User: The target is bacterial 2-oxoglutarate ferredoxin oxidoreductase subunit beta.

Target sequence: MAEVTQLIHHYLRHDKKFPHVFCPGCGHGIVLGSLIRSVHALSIAKDDVALVAGIGCSGRMAVYVDFNTVHAVHGRALTIATGIKMARPGMHVIVVMGDGDALSIGGNHFIHAARRNIGLTVLVLNNFIYGMTGGQCSSTTPTESWTTTSPYGALEKPFDIVNMATAAGANFVARGTVFHVKTLDRLVQQALTRRGFNVVEILTPCHTQFGRKNAFKTPVDMYMWLKKNAVPLESYEKLSPETAAKRIPIGIFAERDELPLEDRHAEMRRKLAGGKA

Starting minibinder: MLQYILSLMMFNDHIAALDYEERDGYYYLSFIKVDDDYDAEKVTIPIPVSATEEQVNRRFEEALQ

Modelled complex:
């Protein structure tokens, strides 16, 4: 407990002008905790971090955490983060955004940033509330599950960030949950230390928007649902097709070590400067 | 104090799913205690609203054993 107290005092802003706005049981608070533990464990200085936050509950992290922070307008987090990384290649640029930001308005920017392999740590918070998409299922909704936005069940193959990021060429693609916190910490730490475009999708269901509509009476019920339905990839691959359709794999889906855009630019600058002998 | 309690639960890697109720000078905190194998147990503890950070930490340490 004393170590956790030190994290709170060191990494949260002293002059909190707002009440603590995360709801009890809110997964976004747990993601912030994982990010702070990871930055601390890796000995990354606060001044070497730029946090670019999208709109919504995920954006509230930028209010509380004592990093260099930017609040992006809807769909612009990755373009702003790219600019920061290209201007300051030595900085750890972390992007936090909801699945609506990533999949809807931000979808083209996501694919482009992944293809360019820009050195970013991208945390996509999937809250299963895809209401901003006009009734489409979330990228992680199992085909046979009922959602509040699809009363007949999901009839289409899920569109998911993991497959999209992998196909676009991201260096690291992973999925975690707010229930599996130790796994989440390991995934976030890897995403912070690897070069290139690193993506962690985090299942962060919201009780007030998703849980109540799906008959979850308490935040505890939602977390127990994550325990039951999120399965380590190694175990997932051994499931029957029928069972696998009802589960969500977690872990690491892609690992590459290709040269990021900022390093290619640095190499070009060295070649031009070497011509000045 | 409540902000400290909520932050402490969010940053502890053995605690998930916090809920609370304030009554009669106490916070009644309900959470999931999660072990290394992801076995989960629901726990409820009372904490006086006047508690210090040290007193809060002690109560959580006792509850997580």
């Amino acid at each position: 407990m004393a170590e956790v107290t030190q994290l709170i005092h060191h990494y949260l802003r002293h002059d909190k002008k707002f009440p603590h706005v995360f709801c009890p049981g809110c997964g976004h608070g747990i993601v912030l905790g994982s990010l702070i533990r990871s930055v601390h464990a890796l000995s990354i200085a606060k001044d070497d971090v730029a946090l670019v936050a999208g709109i919504g509950c995920s954006g509230r992290m930028a209010v509380y955490v004592d990093f260099n922070t930017v609040h992006a307008v809807h769909g612009r987090a990755l373009t702003i983060a790219t600019g920061i990384k290209m201007a300051r290649p030595g900085m750890h640029v972390i992007v936090v955004m909801g699945d609506g930001d990533a999949l809807s308005i931000g979808g083209n920017h996501f694919i482009h940033a992944a293809r360019r392999n820009i050195g970013l740590t991208v945390l996509v918070l999937n809250n299963f509330i895809y209401g901003m998409t006009g009734g489409q299922c979330s990228s992680t909704t199992p085909t046979e599950s009922w959602t509040t936005t699809s009363p007949y069940g999901a009839l289409e193959k899920p569109f998911d960030i993991v497959n999209m990021a992998t196909a676009a060429g991201a260096n690291f693609v992973a999925r975690g949950t707010v229930f599996h916190v130790k796994t989440l910490d390991r995934l976030v730490q890897q995403a912070l230390t690897r070069r290139g475009f690193n993506v962690v999708e985090i299942l962060t269901p919201c009780h007030t928007q998703f849980g109540r509509k799906n008959a979850f009476k308490t935040p505890v019920d939602m977390y127990m649902w994550l325990k039951k339905n999120a399965v380590p990839l190694e175990s997932y691959e051994k499931l029957s097709p029928e069972t696998a359709a009802k589960r969500i794999p977690i872990g690491i889906f892609a690992e590459r070590d290709e040269l990021p855009l900022e390093d290619r630019h640095a190499e070009m600058r060295r070649k031009l400067a070497g011509g000045k002998a | 104090m409540l902000q400290y309690i909520l932050s402490l639960m969010m940053f502890n890697d053995h605690i998930a799913a916090l809920d609370y109720e304030e009554r009669d000078g106490y916070y009644y905190l309900s959470f999931i205690k999660v072990d290394d194998d992801y076995d989960a147990e629901k726990v409820t503890i009372p904490i006086p609203v006047s508690a210090t950070e040290e007193q809060v930490n002690r109560r959580f340490e006792e509850a997580l054993q």

Model: The structures and binding effects that follow are predictions, not measurements, and may be mistaken.

User: Sort the binder substitution Asp13→Glu into one of three bins: stronger binder, weaker binder, or no change.

Model: No change is predicted. Either acid in this loop rests against target Arg37 and lies near the like charge of target Asp185, so the extra methylene leaves the local chemistry much the same. The starting design remains the template, the best so far and the base for further substitutions.

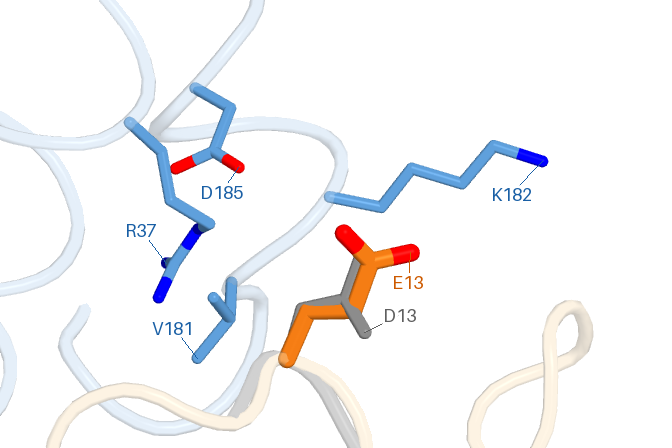
Asp13→Glu, with the old side chain gray, the new one orange, and target Arg37, Val181, Lys182 and Asp185 blue. Throughout, dashed lines are the polar contacts of just the one model drawn; some don't hold up in repeat predictions, and the text doesn't count them.

User: Evaluate His14→Glu: better binder, worse binder, or equivalent?

Model: Better binder, as modelled. The loop histidine only grazes target Lys182, and glutamate finds no lasting partner. Elsewhere, binder Gln3 and Asp19 gain contacts with target Pro19 and Pro219, respectively. A negative charge may suit the lysine's neighborhood, but no direct contact explains the gain. This design becomes the template.

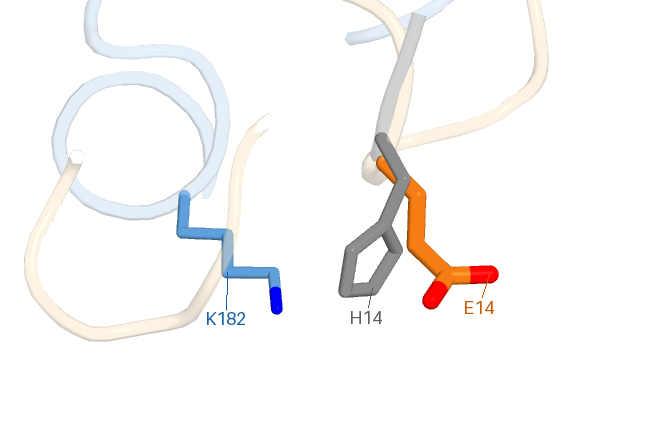
His14→Glu, shown with target Lys182.

User: Tell me if Phe11→Glu with Val34→Met compromises binding.

Model: Yes, predicted binding is severely compromised. Phe11, in the binder's first helix, sits among target Ile8, Leu12, Leu32, Gly33 and Ile36, while Val34, in its second strand, meets target Phe179. The altered binder cannot be placed reliably, so its contacts are unknown. Burying a charge in a hydrophobic pocket is a plausible cause, though the methionine may contribute. Neither substitution is kept.

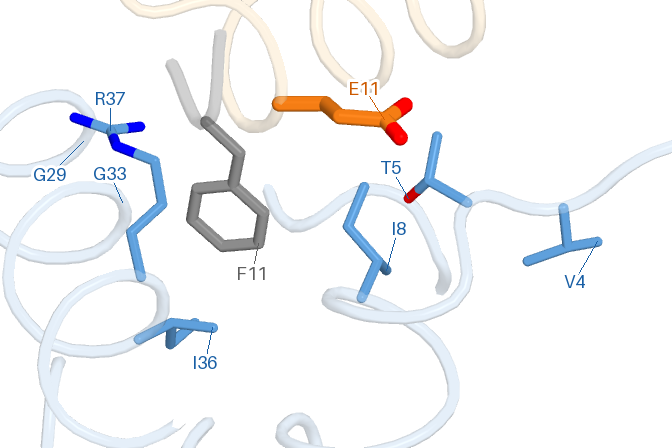
Phe11→Glu, with target residues including Ile8, Gly33, Ile36 and Arg37.

User: In which direction does Glu53→Arg push binding?

Model: Downward, in the prediction. Glu53, in the binder's second helix, hydrogen-bonds to target His9, whereas arginine merely brushes target Phe18. Binder Tyr4 and Leu8 also lose some packing against the target's N-terminal helix. New contacts elsewhere, including a salt bridge from binder Asp13 to target Lys182, apparently fail to compensate. The template keeps Glu53.

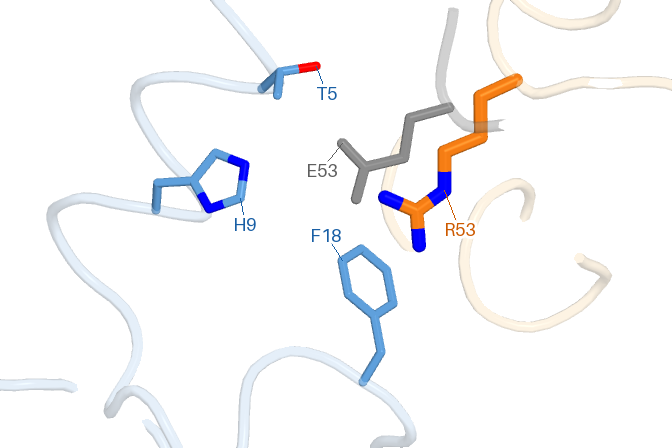
Glu53→Arg, shown with target Thr5, His9 and Phe18.

User: Where does Ala17→Gln belong: stronger, weaker, or unchanged?

Model: Weaker, by prediction. Ala17, in the binder's first strand, lies against target Val220 and Tyr223. Glutamine keeps the tyrosine contact, trades the valine for target Pro219 and hydrogen-bonds to the backbone of target Gly25. Several other contacts shift, suggesting that fitting in a longer, polar side chain costs more than the new bond repays. Ala17 stays.

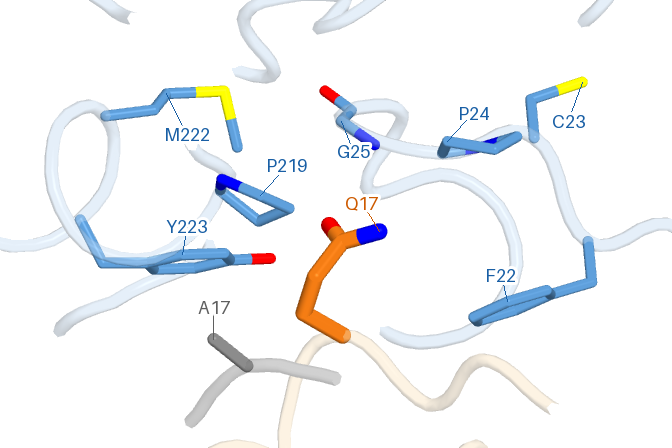
Ala17→Gln, with target residues including Gly25, Pro219 and Tyr223.

User: Is the design with Asp13→Trp better, worse, or equivalent?

Model: It is computed to bind worse. In the template, Asp13 touches target Arg37 and Lys182. Tryptophan removes the like-charge pairing with target Asp185 and lies on target Val181 and Lys182, but leaves the arginine. Binder Phe11 also loses target Leu32, so the bulky ring may disturb the adjoining helix. The template is unchanged.

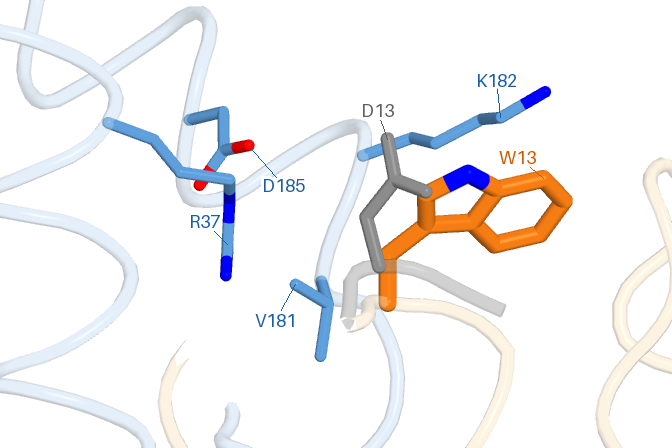
Asp13→Trp, shown with target Arg37, Val181, Lys182 and Asp185.

User: Does Tyr38→Asp compromise binding?

Model: Yes, binding is expected to suffer. Tyr38, in the binder's third strand, rests on target Phe179 and His180, and hydrogen-bonds to the target backbone at Lys182 and Thr183 and to that threonine's side chain. Aspartate makes only glancing contacts, probably because it lacks both the ring's surface and its reach. Tyr38 is retained.

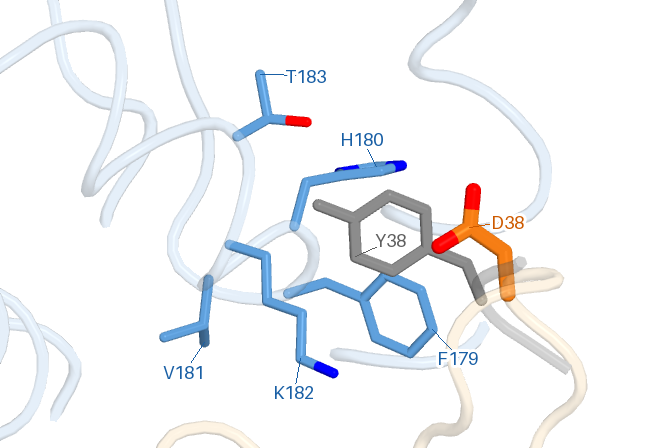
Tyr38→Asp, with target residues including Phe179, His180, Lys182 and Thr183.

User: Which way do Phe11→Trp and Phe60→Ile together move binding?

Model: Downward, as modelled. Tryptophan keeps phenylalanine's pocket contacts, adds target Leu7 and hydrogen-bonds to the backbone of target Gly29. Position 60, in the binder's second helix, touches target Met1 before and after. These contacts do not explain the decline, and neither substitution can be blamed alone. Both are dropped.

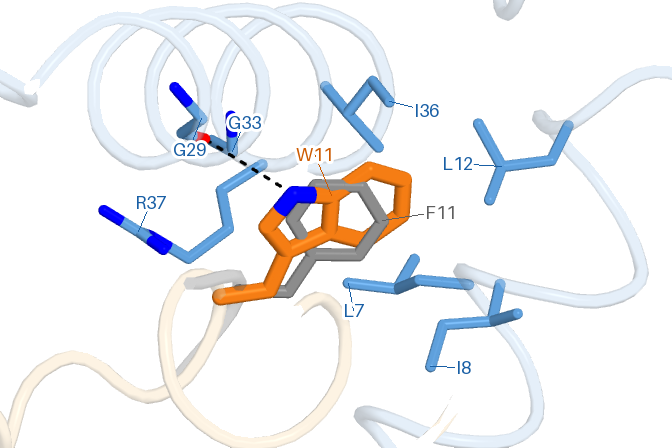
Phe11→Trp, with target residues including Leu7, Ile8, Gly29 and Ile36.

User: Classify Asn12→Phe with Ala17→Trp: stronger binder, weaker binder, or no change.

Model: A weaker binder is predicted. Binder loop position 12 switches from target Val4 to Met1, and Trp17 adds target Gly25 and Pro219 to alanine's contacts. Meanwhile, binder Phe11 loses target Leu32 and Gly33, and binder Asp13 loses target Arg37. One or both new rings may unseat the end of the first helix. The template stands.

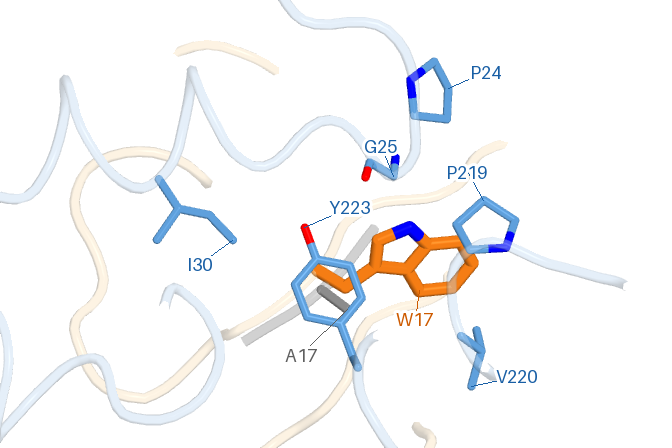
Ala17→Trp, with target residues including Gly25, Pro219, Val220 and Tyr223.

User: Evaluate Leu8→Tyr: better, worse, or equivalent?

Model: Better, according to the prediction. Leu8, in the binder's first helix, touches target Met1, Val4 and Ile8, and tyrosine keeps the methionine and valine. Although some other contacts disappear, binder Met10 gains a backbone hydrogen bond to target Arg37, and binder Phe11 reaches target Leu7. The benefit may come from how the helix settles. This design is the new template.

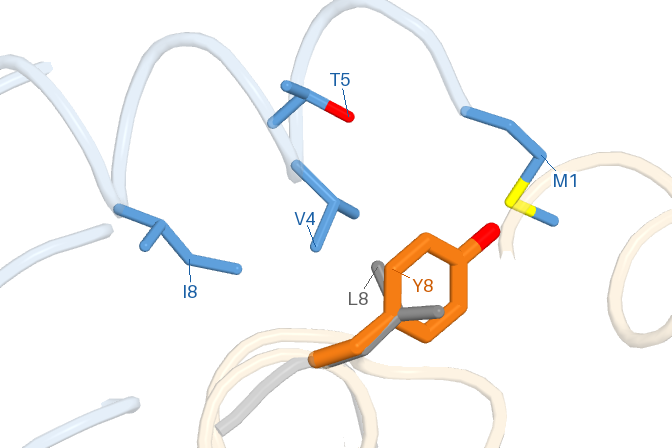
Leu8→Tyr, shown with target Met1, Val4, Thr5 and Ile8.

User: Tell me if Phe11→Leu with Ala16→Arg compromises binding.

Model: It doesn't; the pair strengthens predicted binding. Leucine gives up target Leu12 but otherwise preserves the pocket contacts, and binder Met10 picks up target Leu12 and Leu32. In the first strand, Ala16 touches only target Phe179, whereas arginine also lies along target Val181 and Tyr223 and hydrogen-bonds to the backbone of target Val178 and Phe179. Its long stem and hydrogen-donating tip seem suited to that surface, though the credit cannot be divided. Both substitutions enter the template.

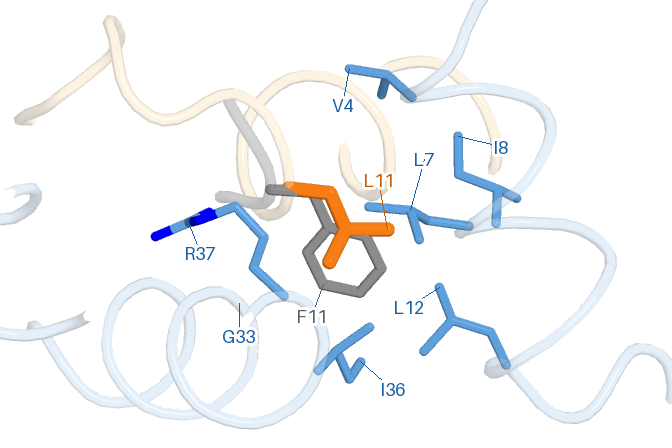
Phe11→Leu, with target residues including Leu7, Ile8, Leu12 and Ile36.

User: In which direction do Asp13→Glu and Ile32→Leu push binding?

Model: Upward, as computed. Glu13 keeps the contact with target Arg37 and the salt bridge that aspartate now makes to target Lys182, but is no longer close to target Asp185. In the second strand, position 32 moves from target Val220 to Tyr223, while binder Leu18 gains target Pro219 and Val220. Asp13→Glu alone is neutral in the starting design, which hints at a role for Leu32, but the surroundings differ here. Both are carried forward.

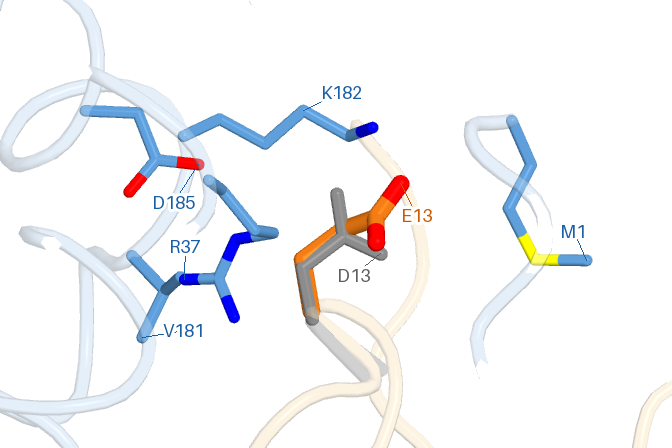
Asp13→Glu, with target residues including Arg37, Lys182 and Asp185.

User: Which bin takes Glu13→Pro: stronger, weaker, or no change?

Model: No change is expected. Proline still leans on target Arg37 but cannot form the salt bridge to target Lys182. That bridge may be worth little, or a stiffer loop may offset its loss. The template keeps Glu13.

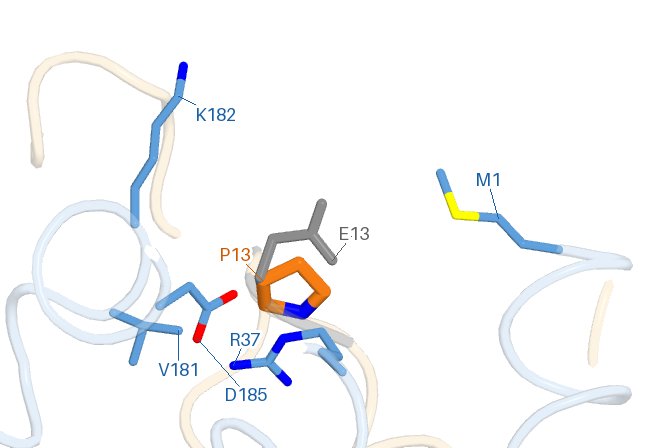
Glu13→Pro, with target residues including Arg37 and Lys182.

User: How does Leu18→Gly rate: better, worse, or equivalent?

Model: Equivalent, in the prediction. Leu18, in the first strand, covers target Pro219, Val220 and Tyr223. Glycine instead makes a main-chain hydrogen bond with target Gly25, and binder Ala17 takes over the valine and tyrosine contacts, which may make up for the missing side chain. Leu18 stays.

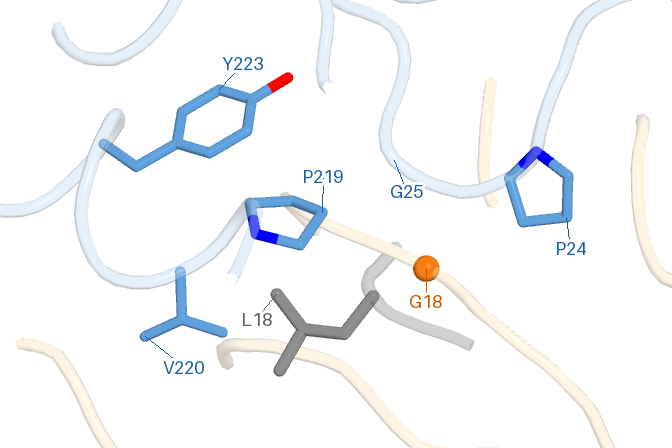
Leu18→Gly, with target residues including Gly25, Pro219, Val220 and Tyr223.

User: Does Leu18→Ile compromise binding?

Model: No, predicted binding is intact. Of leucine's partners, isoleucine retains only target Val220, but binder Arg16 regains packing with target Phe179 and binder Ala17 makes a backbone hydrogen bond to target Tyr223. The strand again seems able to redistribute its contacts. The template is unchanged.

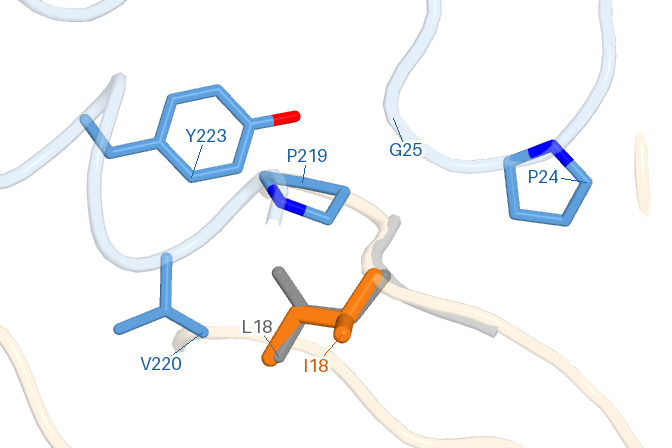
Leu18→Ile, with target residues including Pro219, Val220 and Tyr223.

User: Where does Tyr8→Phe push binding?

Model: Nowhere; modelled binding stays about level. In this template Tyr8 touches only target Val4, while phenylalanine also reaches target Met1 and Ile8. The hydroxyl appears dispensable, and the wider contact brings no evident benefit. Tyr8 remains.

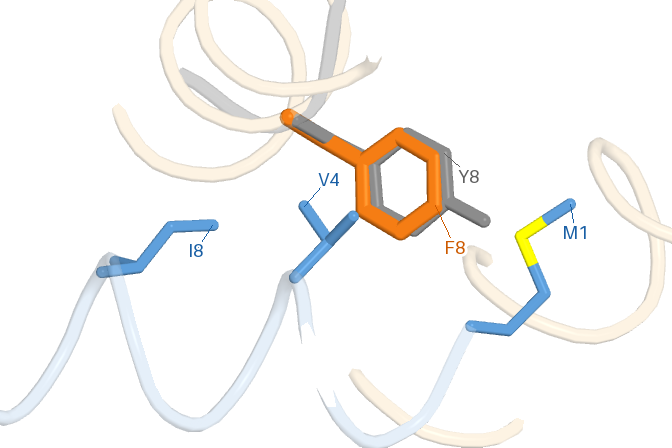
Tyr8→Phe, shown with target Met1, Val4 and Ile8.

User: Sort Tyr20→Leu: stronger binder, weaker binder, or no change.

Model: No change is predicted. Tyr20, in the first strand, rests against target Pro24, which leucine hardly reaches. Aromatic rings often pair well with proline, but this pairing seems to contribute little. The template keeps Tyr20.

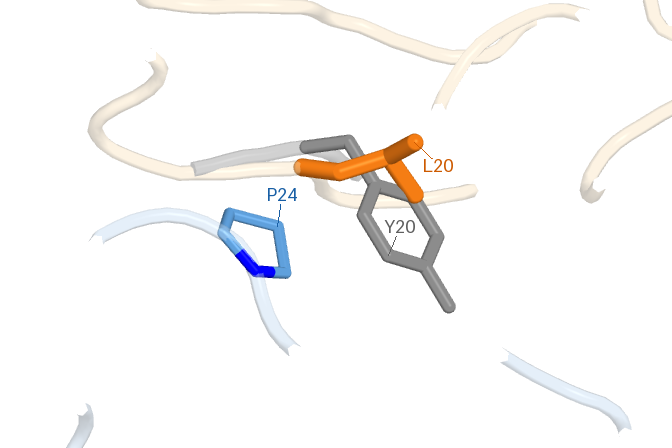
Tyr20→Leu, shown with target Pro24.

User: Which design ranks best overall, and what does this target want from a binder?

Model: The best carries Leu8→Tyr, Phe11→Leu, Asp13→Glu, His14→Glu, Ala16→Arg and Ile32→Leu. It is predicted to bind far better than the start, with a confidently modelled interface.

Its sequence: MLQYILSYMMLNEEIRALDYEERDGYYYLSFLKVDDDYDAEKVTIPIPVSATEEQVNRRFEEALQ

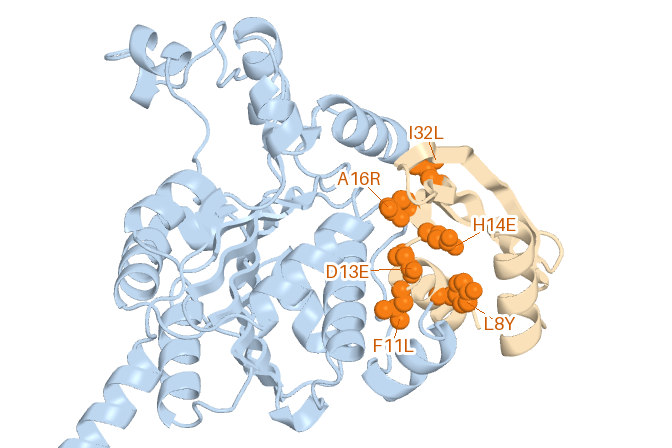
The whole final complex, with the target pale blue, the binder pale orange and the side chains that differ from the start as orange spheres.

The predictions favor a hydrophobic face on the binder's first helix, set against target Val4, Leu7, Ile8, Leu32 and Ile36. That means tyrosine or phenylalanine at binder position 8, accompanied in the best design by Met10 and Leu11. Along target Val178 to Thr183, they favor side chains that combine packing with hydrogen bonds to the backbone, namely binder Tyr38 and probably Arg16. They also prefer a small alanine at binder position 17 and glutamate at 14 and 53, the latter facing target His9. Binder Leu11, Arg16 and Leu32 are supported only as members of pairs.

Binder positions 18 and 20 tolerate the replacements tried, and position 13 accepts aspartate, glutamate or proline. The predictions argue against tryptophan at 13, glutamine at 17, aspartate at 38 and arginine at 53. Less certainly, since each comes with a second substitution, they disfavor glutamate or tryptophan at 11 and tryptophan at 17.